The target is a YdeI/OmpD-associated family protein from Flavobacterium.

Target sequence: MIHLAPDESTYGMPISEEFQEVLASDPEGSDWFHQLTPGKQRSLLHVINKIKSSQLKIQRSFVILEHLKRQQGKLDYQILNQDIKAFNEKMSL

Starting antibody Fv, with heavy (HC) and light (LC) chains each numbered sequentially: VH: EVKLVESGPELKKPGETVKISCKASGFTSKGKNINWVKQAPGKGLKWMGWINIKNGKPTYADDFKGRFAFSLETSASTAYLQINNLKNEDTATYFCARGFKRLPHLDYWGQGTTLTVSS VL: DIVMTQAPATLSVTPGDRVSLSCRASQSIDTFLYWYQQKSHESPRLLLKYVVFRASGIPSRFSGSGSGSDFTLTINSVEPEDVGMYYCQNGDQDSVTFGGGTKLEIK

Here is the predicted structure of the unmutated complex.
């Protein structure tokens, strides 16, 4: 059987391996992410993809999925930015 | 549903070999590994290493470089832990657990395989 | 090698107590710190990832804090089913290390 390379066009843009692993590790968060419209999915992928650090991609991925769970699938960038800021402050103790 | 099912209890004598299996289901191989963790009776958890599910490459903790071998049978979705030349201190419960290439936490665990090594 | 030291070895509490379990690394491990619960005769269960993120199904009474080399697992109001061993774990892409564990018991 011919092995096909992963189809990065599933979302209309690449998905980082970091976010793929975070999604696989968090079924509830993954369900909320995949219930988003394709445009909202791509906007979140862009947020992660522009990060250079692999560790920060992972941390941001967790924060994004926690946001979706807390907001029951409603992506709200003002609240998400607050969540990111709160996480960064907590970790700089 | 992610599930790891280990083989049953083993009773062995020193010098023998044991092969413990861990059958995995409910997830794909990309970016994942199977970890092996030892717990001697009444003791804590000790990481033995992992095996990359996609390419079968093992990594061993320093204390487990020797008599211990990890392998895969991908057609059966099964990881193996082999312990050669068994010693009394090998008496323990052995867990398999799923990890990720980039996420070192162990999110799903097998039920454990109890190994008793005695004369 | 990084050594993970947990204290106390045993913690005896009354249901409803707020308790804190300590985990200390021999050198800075940034945020690569995870917590597990193991009840008697059971497999370990992932509680917290990256210091603060609860694993799926973990009650909100469990929380984590710390950074660098000093970390704490807090149970805000202990319940009888929380009895068991608690392990911290450091790890990266190359290695995994567990602490020695803290036994939580009800007096």
């Amino acid at each position: 059987m011919i092995h096909l390379a992963p189809d990065e066009s599933t979302y209309g843009m690449p998905i980082s391996e970091e976010f793929q692993e975070v999604l696989a590790s968090d079924p509830e968060g993954s369900d909320w992410f995949h219930q988003l419209t394709p445009g909202k999915q791509r906007s979140l992928l862009h947020v992660i993809n522009k990060i250079k650090s692999s560790q920060l991609k992972i941390q941001r991925s967790f924060v994004i999925l926690e946001h979706l769970k807390r907001q029951q699938g409603k992506l709200d960038y003002q609240i998400l930015n607050q969540d990111i800021k709160a996480f960064n402050e907590k970790m700089s103790l | 549903e992610v599930k790891l099912v280990e083989s049953g209890p083993e009773l062995k004598k020193p010098g023998e070999t044991v092969k413990i299996s861990c059958k995995a289901s409910g997830f794909t191989s990309k970016g994942k590994n199977i970890n092996w963790v030892k717990q001697a009776p009444g003791k804590g958890l000790k990481w033995m290493g992992w095996i990359n599910i996609k390419n079968g490459k093992p990594t061993y903790a320093d204390d487990f470089k020797g008599r211990f071998a990890f392998s895969l049978e991908t057609s059966a979705s099964t990881a193996y832990l082999q312990i050669n030349n068994l010693k009394n201190e090998d008496t323990a419960t052995y867990f398999c657990a799923r990890g990720f290439k980039r996420l070192p936490h162990l999110d799903y665990w097998g039920q454990g395989t109890t190994l008793t090594v005695s004369s | 090698d990084i050594v993970m030291t947990q204290a106390p070895a045993t913690l005896s509490v009354t249901p409803g107590d707020r308790v804190s379990l300590s985990c200390r690394a021999s050198q800075s491990i940034d945020t690569f710190l995870y917590w597990y619960q193991q009840k008697s005769h059971e497999s370990p269960r992932l509680l917290l990832k990256y210091v603060v993120f609860r694993a799926s199904g973990i009650p909100s009474r469990f929380s984590g804090s710390g950074s660098g080399s000093d970390f704490t697992l807090t149970i805000n109001s202990v319940e009888p089913e929380d009895v068991g061993m608690y392990y911290c774990q450091n790890g990266d892409q190359d290695s995994v290390t567990f602490g020695g564990g803290t036994k939580l018991e009800i007096k």

All structures and binding effects described here are computed predictions, not measurements.

Problem. In CDR-L1 of the starting design, LC Phe32 rests against target Gln55. Does lysine in place of Phe32 strengthen the predicted hold on the target?

Solution. Yes, predicted binding strengthens, and this design becomes the running best. Lys32 only grazes target Gln55, so the contacts do not explain the gain. A flexible, charged side chain may simply suit this polar spot better than a ring.

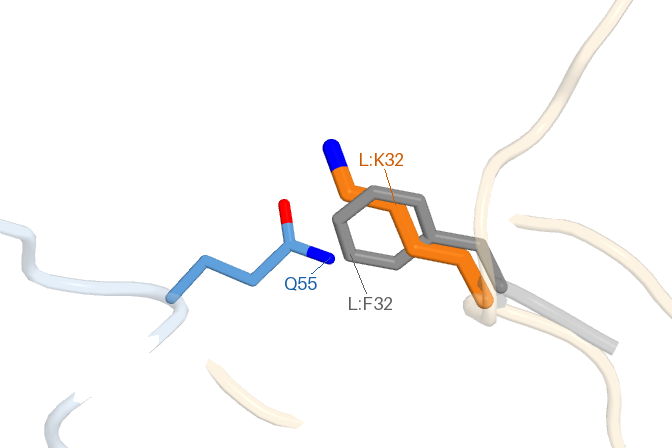
Lysine in place of LC Phe32 near target Gln55, with the old side chain gray, the new one orange and target residues blue. These views use one predicted model apiece and draw its polar contacts as dashes; some don't hold up in repeat predictions, and the text doesn't count them.

Problem. LC Thr31, also in CDR-L1, hydrogen-bonds to target Gln59 and lies against Met91. How should a design with proline in place of Thr31 rank against the running best?

Solution. Level with it in predicted binding, so the swap is not kept. Pro31 gives up the hydrogen bond but touches both target Gln59 and Met91, and close packing may be an adequate substitute.

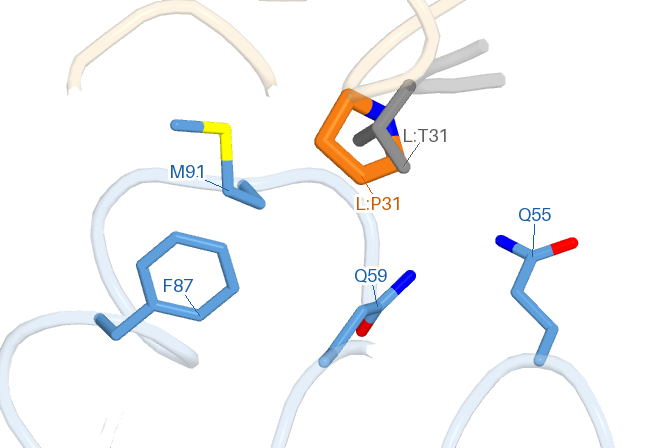
Proline in place of LC Thr31, with target Gln55, Gln59, Phe87 and Met91.

Problem. HC Tyr108 in CDR-H3 brushes target Pro27, while LC Phe53 in CDR-L2 sits against target Phe62, Glu66 and Phe87. You are considering ordering a design with isoleucine in place of Tyr108 and lysine in place of Phe53. Is it expected to bind better or worse than the running best?

Solution. Far worse, by prediction, and both swaps are dropped. The complex cannot be modelled reliably, so the new contacts are unknown. Putting a charge beside two target phenylalanines is a plausible cause, but the swaps cannot be judged separately.

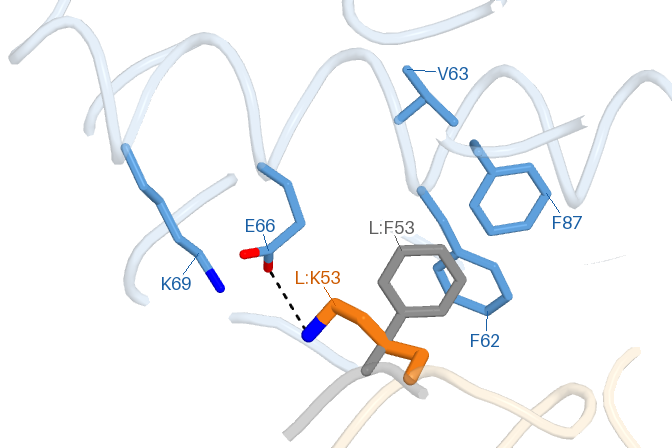
Lysine in place of LC Phe53, with target Phe62, Val63, Glu66, Lys69 and Phe87.

Problem. Is predicted binding preserved, improved or reduced with histidine in place of LC Phe53, the ring that meets target Phe62, Glu66 and Phe87?

Solution. Reduced, so Phe53 stays. His53 retains target Phe62 and Phe87 but loses Glu66, while the HC Leu103 backbone gains a hydrogen bond to target Glu21. A smaller, more polar ring probably covers this largely hydrophobic patch less well.

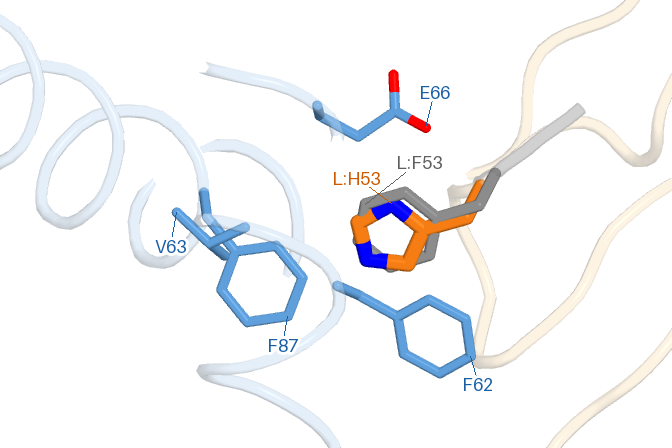
Histidine in place of LC Phe53, with target Phe62, Val63, Glu66 and Phe87.

Problem. LC Thr31 still has its hydrogen bond to target Gln59 and its contact with Met91. Does phenylalanine in place of Thr31 do anything to predicted binding?

Solution. Not really; it is neutral and is not adopted. Phe31 lies against target Met91 without the bond to Gln59. That bond appears dispensable, and extra bulk alone brings no evident reward.

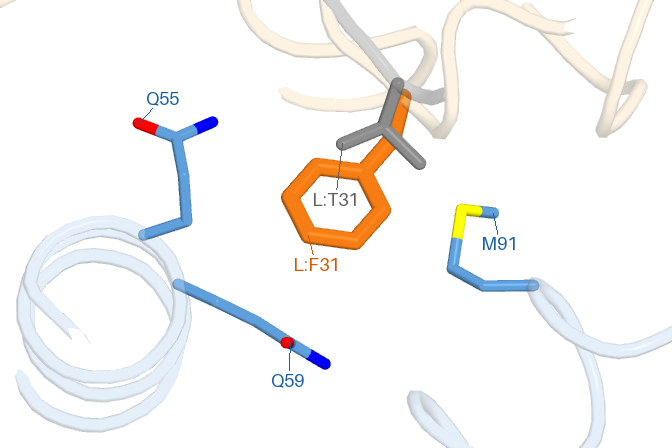
Phenylalanine in place of LC Thr31, with target Gln55, Gln59 and Met91.

Problem. HC Phe100 in CDR-H3 covers Glu21, Ala24 and Ser25 on a target helix. What does isoleucine in place of Phe100 do to the modelled interaction?

Solution. It loosens it, and Phe100 is retained. Ile100 touches the same residues, and HC Arg102 even gains contact with target Ile58, so the contacts alone do not account for the loss. A flat ring may fit this helix face more closely than a branched chain.

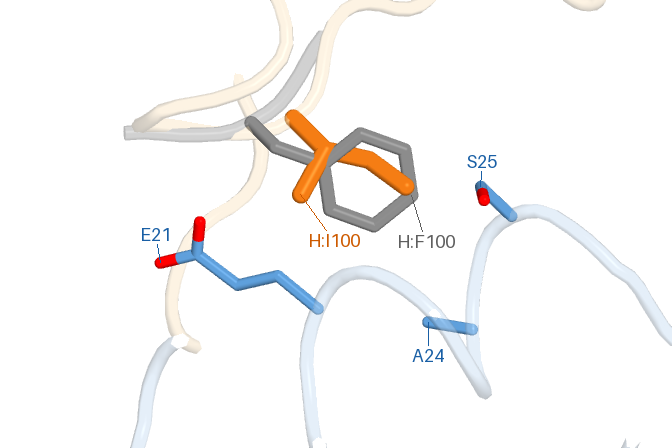
Isoleucine in place of HC Phe100, with target Glu21, Ala24 and Ser25.

Problem. HC Lys101 in CDR-H3 skims target Glu21, and LC Thr31 bonds to target Gln59 and touches Met91. Do proline in place of Lys101 and isoleucine in place of Thr31 together strengthen the predicted hold?

Solution. Yes, predicted binding strengthens, and both swaps join LC Lys32 in the running best. Pro101 remains marginal to target Glu21. Ile31 loses the hydrogen bond but nestles against target Gln59, Met91 and now Phe87, which neither proline nor phenylalanine reached. That hydrophobic fit could help, as could a stiffer CDR-H3, and neither swap can be credited alone.

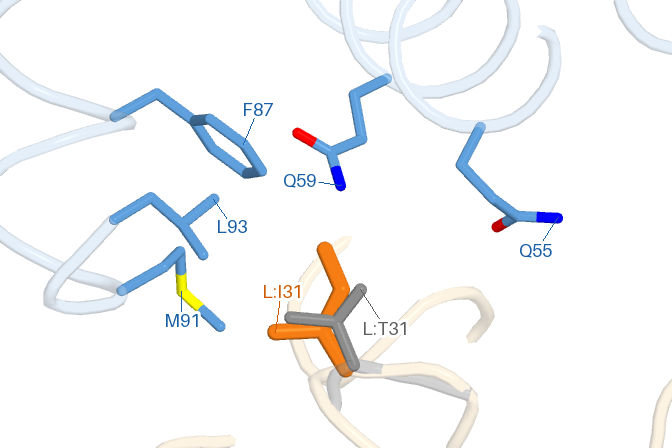
Isoleucine in place of LC Thr31, with target Gln55, Gln59, Phe87, Met91 and Leu93.

Problem. HC Pro101 makes only glancing contact with target Glu21. Where should a design with histidine in place of Pro101 rank against the running best?

Solution. Level with it in predicted binding, and proline stays. His101 is just as peripheral to target Glu21, and HC Leu103 slips off target Phe62 at no apparent cost. Proline's rigidity does not seem essential here.

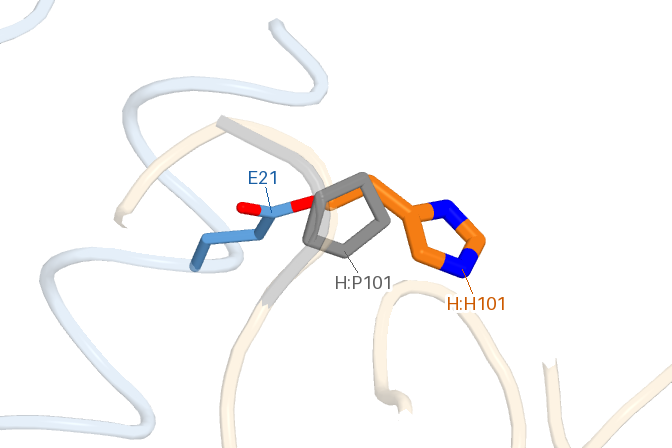
Histidine in place of HC Pro101, beside target Glu21.

Problem. HC Phe100 lies across target Glu21, Ala24 and Ser25. If you order a design with leucine in place of Phe100, should you expect better or worse binding than from the running best?

Solution. Worse; predicted binding drops and the swap is discarded. Leu100 keeps the same neighbours, but LC Ile31 loses target Phe87 and LC Lys32 loses target Gln55. As with isoleucine, hydrophobicity without the ring's shape seems insufficient.

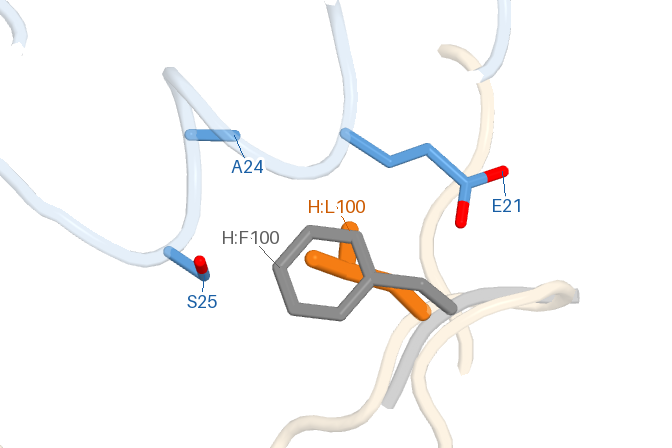
Leucine in place of HC Phe100, with target Glu21, Ala24 and Ser25.

Problem. HC Phe100 contacts target Glu21, Ala24 and Ser25, while HC Asp107, near the base of CDR-H3, just reaches target Ser25. Is predicted binding preserved, improved or reduced with proline in place of Phe100 and glutamate in place of Asp107?

Solution. Greatly reduced, and neither swap is kept. Pro100 holds only target Glu21, and Glu107 stays marginal to Ser25. HC Pro101 settles against target Glu21, but HC Arg102 loses its salt bridge to that residue. HC Leu103 also leaves target Phe62, and LC Tyr50 loses a hydrogen bond to target Gln55. These scattered changes suggest a reshaped loop, to which either swap could contribute.

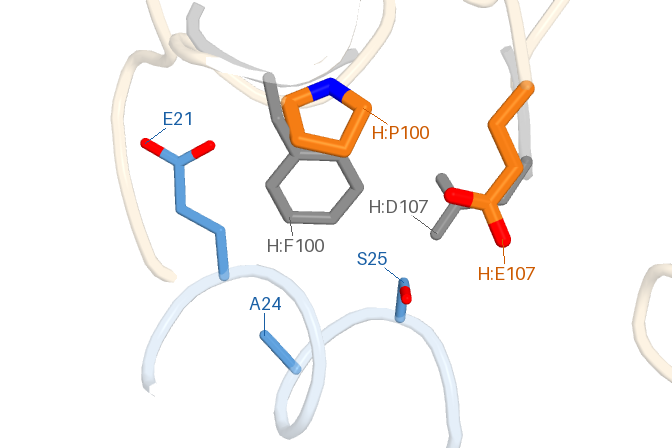
Proline in place of HC Phe100 and glutamate in place of HC Asp107, with target Glu21, Ala24 and Ser25.

Problem. Does methionine in place of HC Phe100, the ring over target Glu21, Ala24 and Ser25, have any effect on predicted binding?

Solution. Yes, it weakens it, so the running best stands. Met100 touches target Glu21 and Ser25 but misses Ala24, and LC Lys32 draws away from target Gln55. A flexible chain apparently replaces the broad ring no better than the branched ones do.

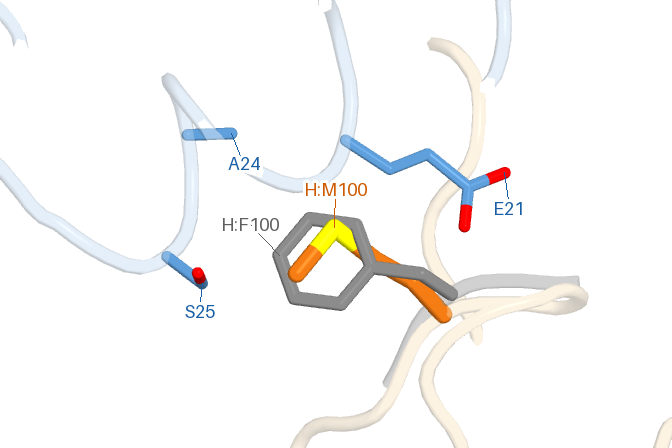
Methionine in place of HC Phe100, with target Glu21, Ala24 and Ser25.

Problem. HC Asp107 brushes target Ser25, and LC Ile31 fits against target Gln59, Phe87 and Met91. What do glutamine in place of Asp107 and alanine in place of Ile31 do to the modelled interaction?

Solution. They loosen it greatly, and both are set aside. Gln107 gains a hydrogen bond to the backbone of target Ser25, and LC Val52 picks up target Lys90. However, Ala31 retains only a faint contact with target Met91, and LC Lys32 loses target Gln55. The lost packing at LC 31, the lost charge at HC 107, or both may be responsible.

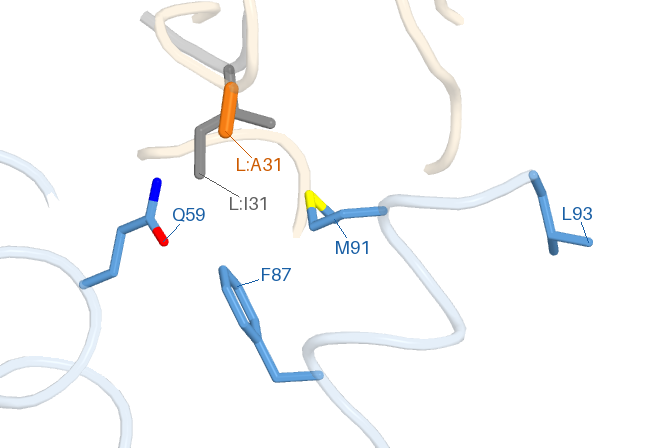
Alanine in place of LC Ile31, with target Gln59, Phe87, Met91 and Leu93.

Problem. LC Tyr50 in CDR-L2 hydrogen-bonds to target Gln55 and leans on Ile58, Gln59 and Phe62. Does asparagine in place of Tyr50 strengthen the predicted hold?

Solution. No, predicted binding stays roughly where it was, and tyrosine remains. Asn50 touches only target Phe62, and LC Ile31 loses target Phe87. The contacts do not explain this tolerance, a reminder that a well-connected residue may contribute less than it appears to.

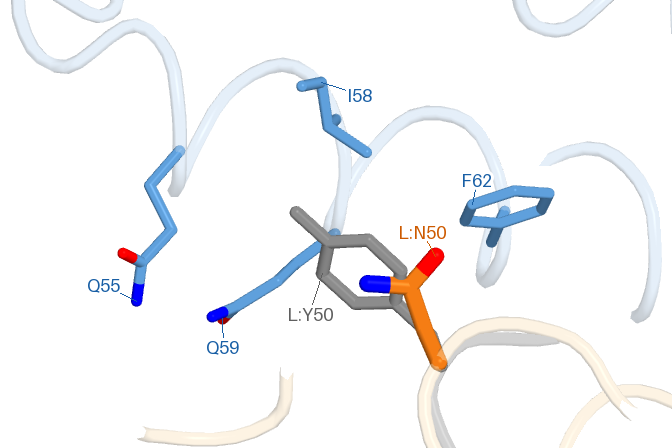
Asparagine in place of LC Tyr50, with target Gln55, Ile58, Gln59 and Phe62.

Problem. LC Phe53 adjoins target Phe62, Glu66 and Phe87. How should a design with glutamate in place of Phe53 rank against the running best?

Solution. Far below it in predicted binding, so the swap is rejected. Glu53 keeps contact only with target Phe62 and brings its negative charge close to Glu66, while HC Leu103 loses target Phe62. Repulsion probably compounds the loss of aromatic packing.

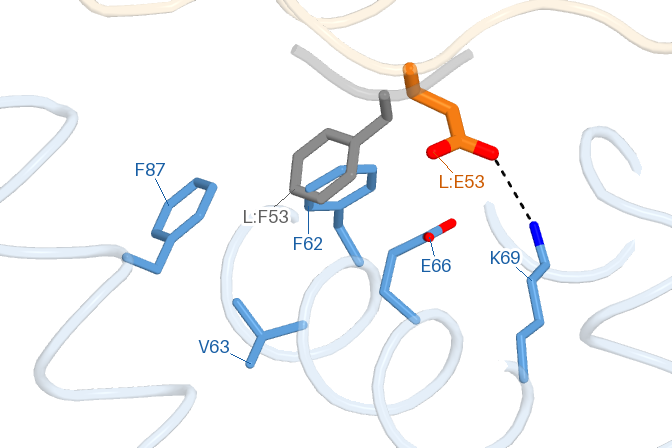
Glutamate in place of LC Phe53, with target Phe62, Val63, Glu66, Lys69 and Phe87.

Problem. Another candidate to order has methionine in place of LC Phe53, facing the same target Phe62, Glu66 and Phe87. Is it expected to bind better or worse than the running best?

Solution. Much worse; predicted binding drops steeply and Phe53 stays. Met53 reaches target Phe62 and Glu66 but not Phe87, and LC Tyr50 loses target Gln59. Histidine kept both target phenylalanines and cost less, which suggests that a ring spanning them matters more than hydrophobicity alone.

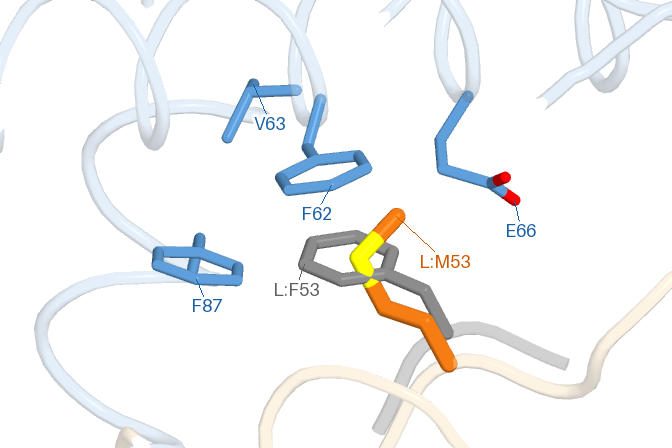
Methionine in place of LC Phe53, with target Phe62, Val63, Glu66 and Phe87.

Problem. HC Pro101 and HC Asp107 lightly touch target Glu21 and Ser25, respectively. Is predicted binding preserved, improved or reduced with leucine in place of Pro101 and alanine in place of Asp107?

Solution. Sharply reduced, and neither is carried forward. Leu101 still grazes target Glu21, and Ala107 makes no lasting target contact. HC Arg102 loses its salt bridge to target Glu21. LC Lys32 and Tyr50 lose their contact and hydrogen bond, respectively, with target Gln55, although LC Asp30 gains a bond to it and LC Phe53 reaches target Val63. Every design replacing Asp107 has fared far worse, so it may brace CDR-H3, but it has never been swapped alone.

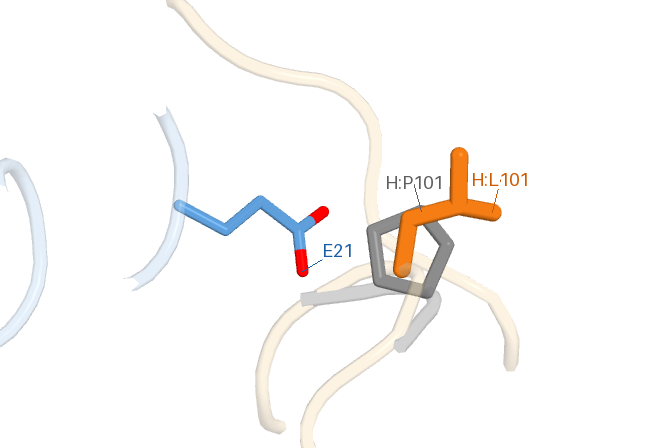
Leucine in place of HC Pro101, beside target Glu21.

Problem. HC His105 in CDR-H3 is in faint contact with target Ser25 and Phe62. Does phenylalanine in place of His105 change predicted binding at all?

Solution. Yes, it strengthens it, and this design becomes the running best. Phe105 sits firmly against target Ser25 and Phe62. HC Leu103 gives up target Phe62, and LC Tyr50 loses its bond to target Gln55 and its contact with Gln59. A larger, nonpolar ring beside target Phe62 seems to outweigh those losses.

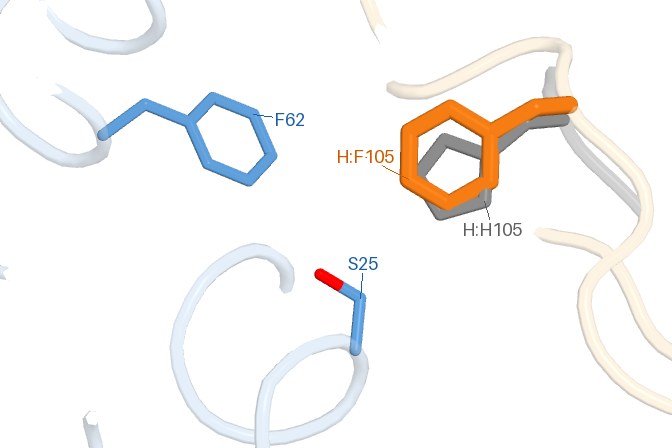
Phenylalanine in place of HC His105, with target Ser25 and Phe62.

Problem. LC Tyr50 now rests on target Ile58 and Phe62, and LC Phe53 on target Phe62, Glu66 and Phe87. What do phenylalanine in place of Tyr50 and tyrosine in place of Phe53 do to the modelled interaction?

Solution. They loosen it, and neither is kept. Both rings retain their partners, while LC Asp30 gains a hydrogen bond to target Gln55 and LC Val51 loses target Met91. The contacts offer little explanation. Since LC 50 tolerated asparagine, the added hydroxyl at LC 53 is the likelier cause, though this is unconfirmed.

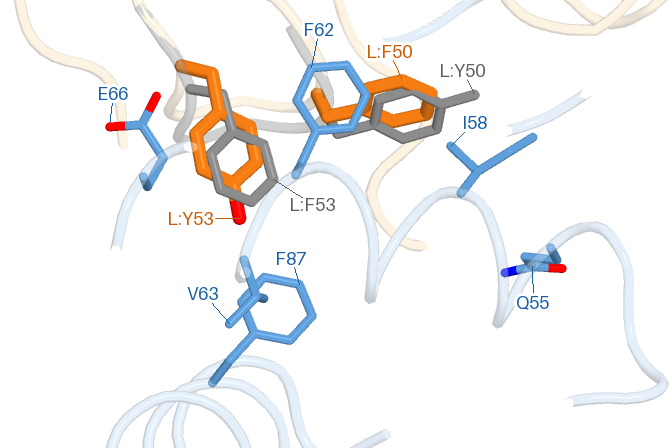
Phenylalanine in place of LC Tyr50 and tyrosine in place of LC Phe53, with target Gln55, Ile58, Phe62, Val63, Glu66 and Phe87.

The best design overall carries HC Pro101, HC Phe105, LC Ile31 and LC Lys32. It is predicted to bind far better than the start, and its interface is modelled with confidence.

Final design: VH: EVKLVESGPELKKPGETVKISCKASGFTSKGKNINWVKQAPGKGLKWMGWINIKNGKPTYADDFKGRFAFSLETSASTAYLQINNLKNEDTATYFCARGFPRLPFLDYWGQGTTLTVSS VL: DIVMTQAPATLSVTPGDRVSLSCRASQSIDIKLYWYQQKSHESPRLLLKYVVFRASGIPSRFSGSGSGSDFTLTINSVEPEDVGMYYCQNGDQDSVTFGGGTKLEIK

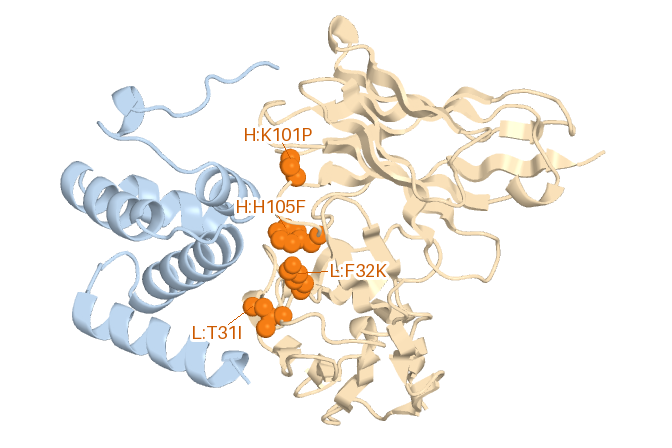
The whole final complex, with the target pale blue, the binder pale orange and side chains that differ from the start as orange spheres.

For this target, the predictions favor phenylalanine at LC 53, spanning target Phe62 and Phe87; at HC 105, against target Ser25 and Phe62; and at HC 100, over target Glu21, Ala24 and Ser25. They also favor lysine over phenylalanine at LC 32, and isoleucine at LC 31 beside target Phe87 and Met91, though the isoleucine's gain came together with HC Pro101. HC 101 and LC 50 appear more forgiving.

Other modelled contacts were never tested by swaps. HC Arg102 and Lys30 offer positive charge to target Glu21 and Glu17, respectively, while HC Arg98 and LC Lys49 hydrogen-bond to the target backbone at Ala24 and Ser25. HC Leu103 supplies hydrophobic contact with target Val22 and Ile58, as LC Val51 and Val52 do with target Met91.

The predictions argue against aliphatic side chains at HC 100 and against every tested replacement of LC Phe53, especially methionine or a negative charge near target Glu66. On the less certain evidence of paired swaps, they also favor keeping HC Asp107 and not shrinking LC 31 to alanine.